Side-chain changes in a minibinder against a hemerythrin domain-containing protein

The target is a hemerythrin domain-containing protein from a Planctomycetaceae bacterium.

Target sequence: MSRIISELEVAALKREHSALDDEIFKWRQWWEQLNEMGQPHFGEMGDRLAHFREHLSSHFEHEESQGCLSLMKHLPEKGADQAEALRKEHPQLLGELDHLISQLQQCEPAFTCWGSAREEFETFLDQLNSHEESEDALLEQLQ

Starting binder sequence: SSRFGRAPETPEEFLEEFREFPEEFREFLRSPARRDPKLRRDYRARGLLIYIFGPAYAAALAAQ

All structures and outcomes here are computed predictions, not measurements.

Changing binder Leu48 to Gly and Tyr51 to Glu is predicted to leave a far weaker binder. Both sit in the second helix, where Leu48 rests against target Ile24, Phe52 and Phe121, and Tyr51 against target Arg48. The mutant has no reliable bound position. Glycine probably uncovers a hydrophobic patch and loosens the helix, though losing the tyrosine ring may also matter.

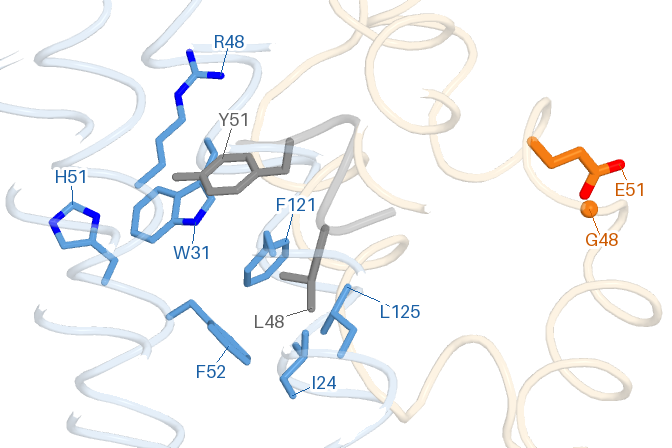
Leu48 to Gly and Tyr51 to Glu, overlaid on the earlier pose near target Ile24, Arg48, Phe52 and Phe121, with old side chains gray, new ones orange and target residues blue. Here and below, any dashes link polar atoms that lie close in one sampled model; the discussion ignores those that don't recur across predictions.

The next mutant, binder Pro11 to Val, is a large predicted regression from the starting design. This first-helix proline only grazes target Phe111, yet without it the binder cannot be placed confidently. So slight a contact does not explain the result; proline may help shape the binder itself.

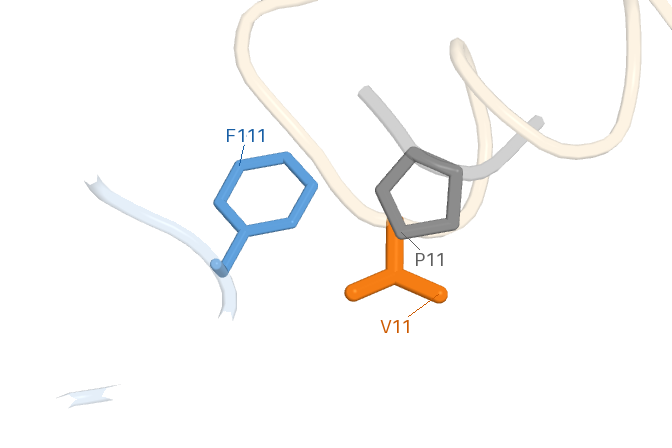
Pro11 to Val, overlaid on the earlier pose beside target Phe111.

In silico, binder Arg3 to Asn with Pro11 to Ala looks like a major downgrade. Arg3, in a loop, forms a salt bridge with target Asp126 that neutral asparagine cannot reproduce. No dependable complex emerges, but since replacing Pro11 alone has the same effect, the bridge cannot be singled out.

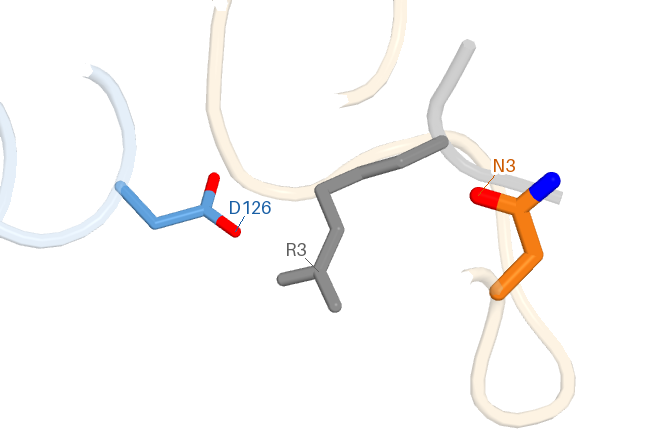
Arg3 to Asn, overlaid on the earlier pose beside target Asp126.

Swapping binder Arg41 to His and Phe53 to Asp greatly weakens predicted binding. In the second helix, Arg41 pairs with target Glu132 and Asp136, while Phe53 nestles among target Met45, Ala117, Arg118 and Phe121. The mutant's placement is uncertain, plausibly because it both removes a favorable charge and puts a carboxylate in a largely oily pocket.

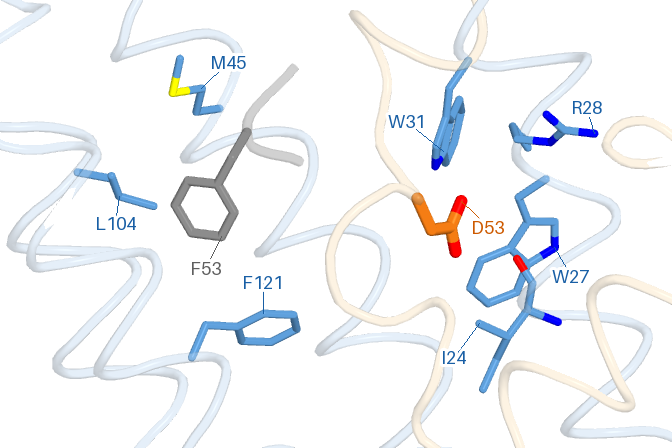
Phe53 to Asp, overlaid on the earlier pose with target Met45, Leu104 and Phe121.

Binder Arg41 to Lys with Tyr57 to His is another steep computed regression. Lysine keeps the charge facing target Glu132 and Asp136 but lacks arginine's broad hydrogen-bonding group. Tyr57, further along the helix, has no lasting target contact. With no trustworthy complex to inspect, either change could be responsible.

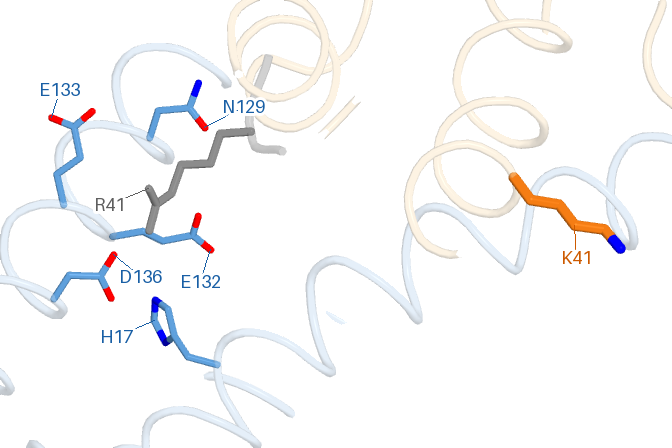
Arg41 to Lys, overlaid on the earlier pose near target Asn129, Glu132 and Asp136.

When modelled, binder Arg44 to Tyr with Ile52 to Asp looks far worse. Arg44 bridges target Asp21 and Glu132 and hydrogen-bonds to Asn129; Ile52, on the same helix, lies against target Arg48, Leu49 and Phe121. The mutant finds no convincing fit, probably because tyrosine cannot form those salt bridges and aspartate suits nonpolar packing poorly.

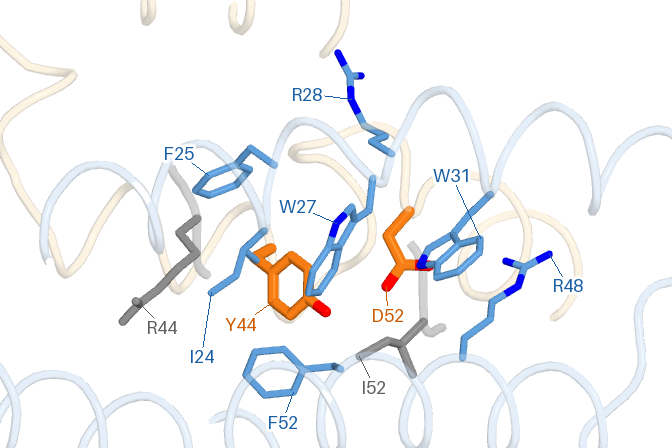
Arg44 to Tyr and Ile52 to Asp, overlaid on the earlier pose with target Ile24, Arg48 and Phe52.

Changing binder Ala7 to Val and Tyr57 to His is expected to give a much weaker binder. Loop residue Ala7 merely brushes target Arg118 and Tyr57 has no steady partner, so contacts do not explain why the placement becomes unreliable. Both mutants carrying His57 fare badly, which casts suspicion on it without isolating it.

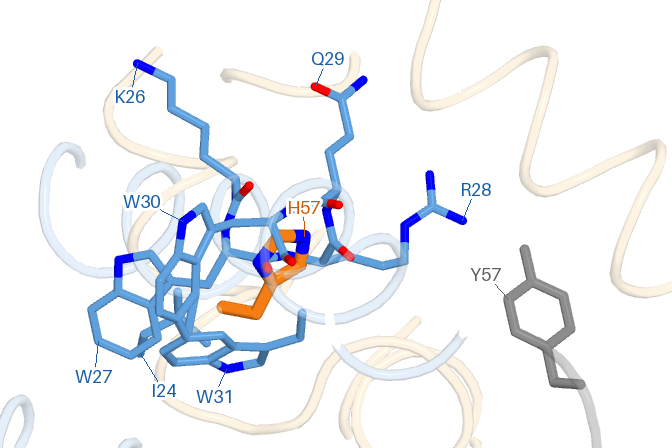
Tyr57 to His, overlaid on the earlier pose with target Trp27, Arg28 and Trp31.

Binder Arg3 to Ala with Arg44 to Lys marks a large predicted step back, leaving the start as the best design so far. The changes affect salt bridges to target Asp126, Asp21 and Glu132 at once, and the bound arrangement is unresolved. Disturbing two charged anchors together may be too much.

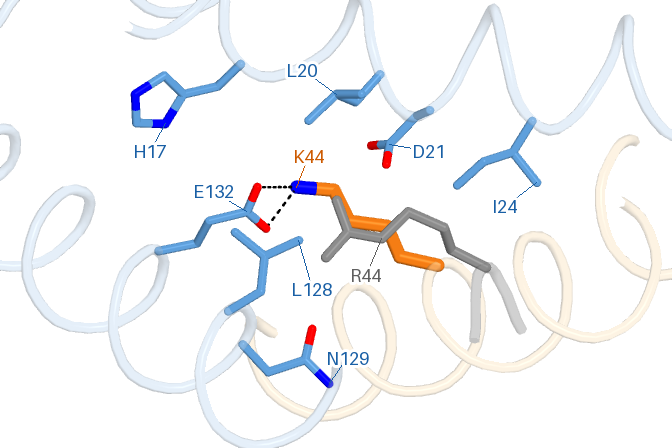
Arg44 to Lys near target Asp21, Ile24, Asn129 and Glu132.

Swapping binder Pro22 to Arg yields a stronger predicted binder. The proline, in the first helix, scarcely reaches target Arg28, whereas arginine lies against target Trp31 and Glu32. A long cationic side chain suits an aromatic ring beside an acid, and removing proline may also steady the helix. This change is carried forward.

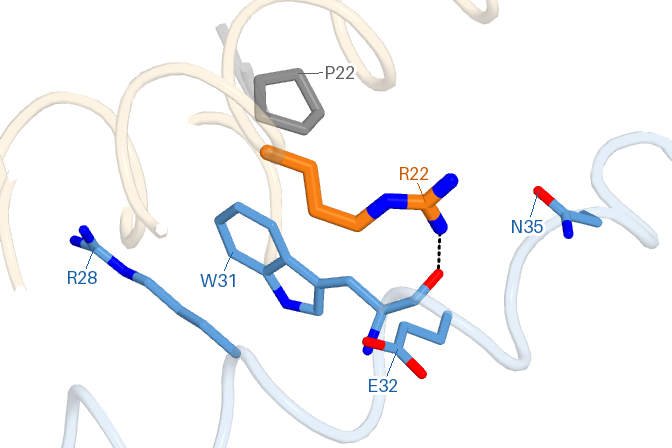
Pro22 to Arg near target Arg28, Trp31 and Glu32.

Binder Phe14 to Leu with Arg44 to Lys is a predicted regression from the new best design. First-helix position 14 loses its contact with target Met37. Lys44 still touches target Ile24 but gives up the bridges to Asp21 and Glu132 and the hydrogen bond to Asn129. Binder Arg40 also loses target Asp22 and Phe25. Charge alone seems insufficient at position 44, although Leu14 may share the blame.

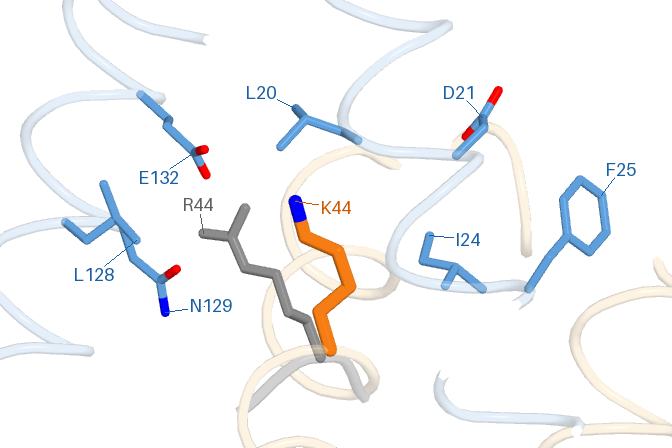
Arg44 to Lys among target Asp21, Ile24, Phe25 and Glu132.

In silico, binder Leu29 to Ile with Phe53 to Lys looks like a severe downgrade. Leu29, in the first helix, only skims target Phe25, whereas Phe53 fills the pocket by target Met45 and Phe121. As with the Asp53 mutant, no credible complex forms, suggesting that this pocket disfavors either charge, though neither is tested alone.

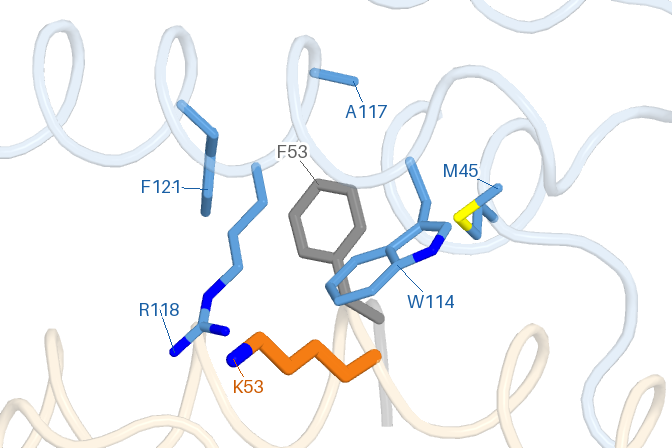
Phe53 to Lys, overlaid on the earlier pose near target Met45, Ala117 and Phe121.

Changing binder Phe21 and Phe25 both to Tyr weakens predicted binding. On the first helix, position 21 trades packing against target Trp31 for contact and a hydrogen bond with target Arg28. Position 25 keeps target Phe25 but loses Arg28. The new hydrogen bond apparently does not repay the lost packing.

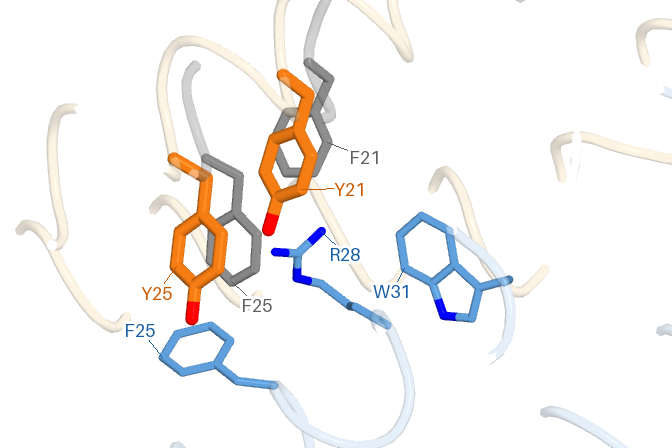
Phe21 to Tyr and Phe25 to Tyr near target Phe25, Arg28 and Trp31.

Binder Gly47 to Ala with Ala58 to Arg is a computed improvement on the best design so far. Position 47 hardly touches target Trp31 either way, though alanine may stiffen the second helix. Arg58 turns a glancing contact with target Met37 into packing against Met37 and Gly38, and binder Phe53 gains target Leu104. Either change could be helping, and both are kept.

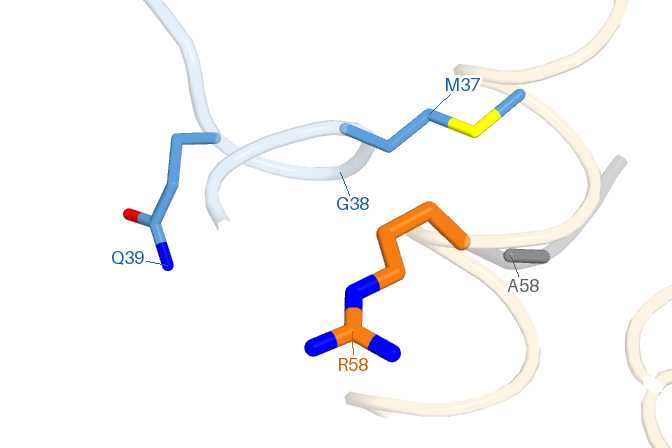
Ala58 to Arg beside target Met37, Gly38 and Gln39.

When modelled, binder Phe14 to His with Arg26 to Gln looks like a wash, and is not kept. Phe14 by now has no steady partner, and histidine only grazes target Arg118. Position 26 exchanges a salt bridge with target Glu32 for a faint touch on Trp31, suggesting that this bridge contributes little.

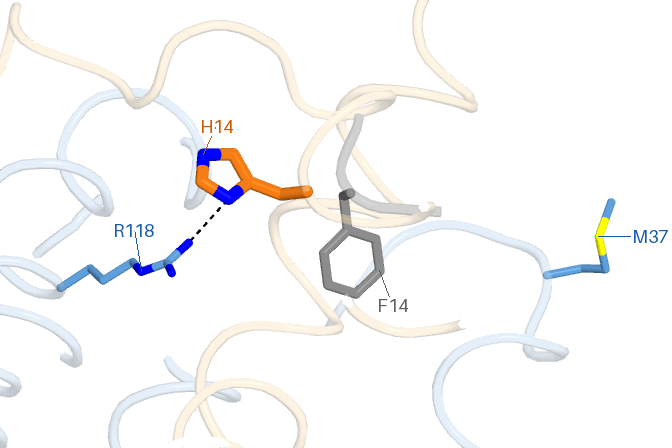
Phe14 to His near target Met37 and Arg118.

Swapping binder Arg40 to Glu and Leu48 to Gln is predicted to leave a far weaker binder. Arg40 pairs with target Asp21 and Asp22, which would probably repel glutamate. Glutamine brings a polar amide where Leu48 meets target Ile24, Trp27, Phe52 and Phe121. Either mismatch could explain why the mutant cannot be placed reliably.

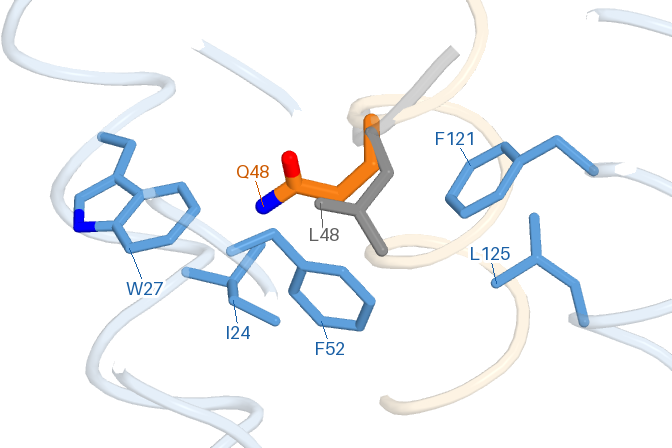
Leu48 to Gln, overlaid on the earlier pose among target Ile24, Trp27, Phe52 and Phe121.

Binder Asp42 to Arg with Ala56 to Ile is a predicted improvement, and both second-helix changes are kept. Isoleucine meets target Met45 and Trp114 as alanine does, perhaps filling the space better. Position 42 makes no steady contact before or after, so any benefit there may come from longer-range attraction to the target's acids. The gain comes despite binder Tyr57 losing contacts it had acquired with target Trp114 and Arg118.

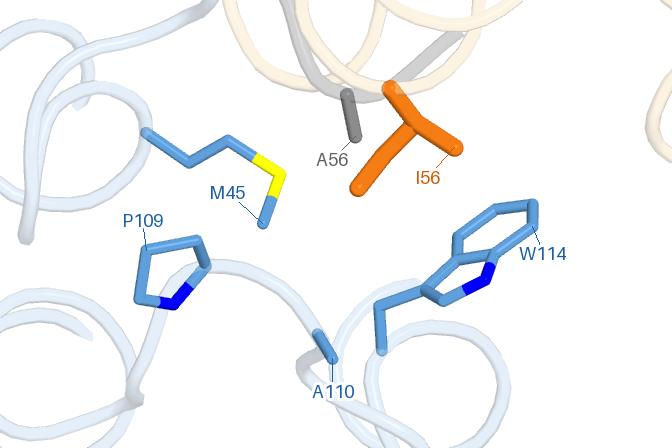
Ala56 to Ile near target Met45 and Trp114.

The best design overall carries Pro22 to Arg, Asp42 to Arg, Gly47 to Ala, Ala56 to Ile and Ala58 to Arg. It is predicted to be far better than the start, with a confidently modelled interface.

Final binder sequence: SSRFGRAPETPEEFLEEFREFREEFREFLRSPARRDPKLRRRYRARALLIYIFGPIYRAALAAQ

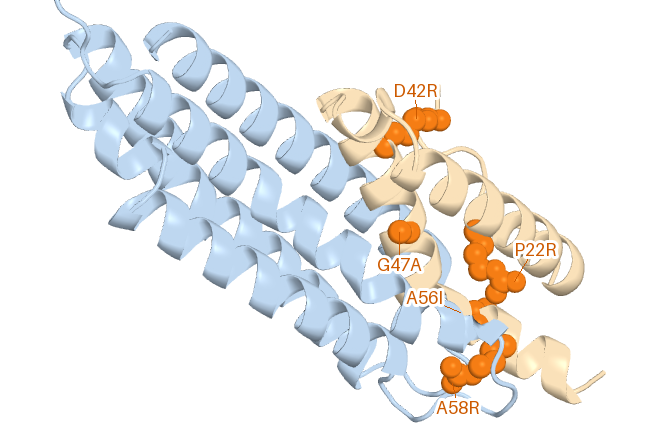
The final complex, with the target pale blue, the binder pale orange and side chains that differ from the start as orange spheres.

The predictions favor a binder whose second helix supplies both charge and hydrophobic packing. Arginines at 40, 41 and 44 meet target Asp21, Asp22, Glu132 and Asp136. Binder Leu48, Ile52, Phe53 and Ile56 cover the nonpolar surface formed by target Ile24, Met45, Phe52, Trp114 and Phe121, with binder Tyr51 against target Arg48. On the first helix, they favor phenylalanines at 21 and 25 and arginine at 22, around target Phe25 and Trp31. Binder Ala47 with Arg58, and Arg42 with Ile56, are supported only as pairs.

The predictions argue for keeping binder Pro11. They also suggest avoiding glycine or polar residues at 48, charges at 52 and 53, histidine at 57, and replacements for the arginines at 40, 41 and 44, even by lysine where it is tried, though these warnings all rest on paired changes.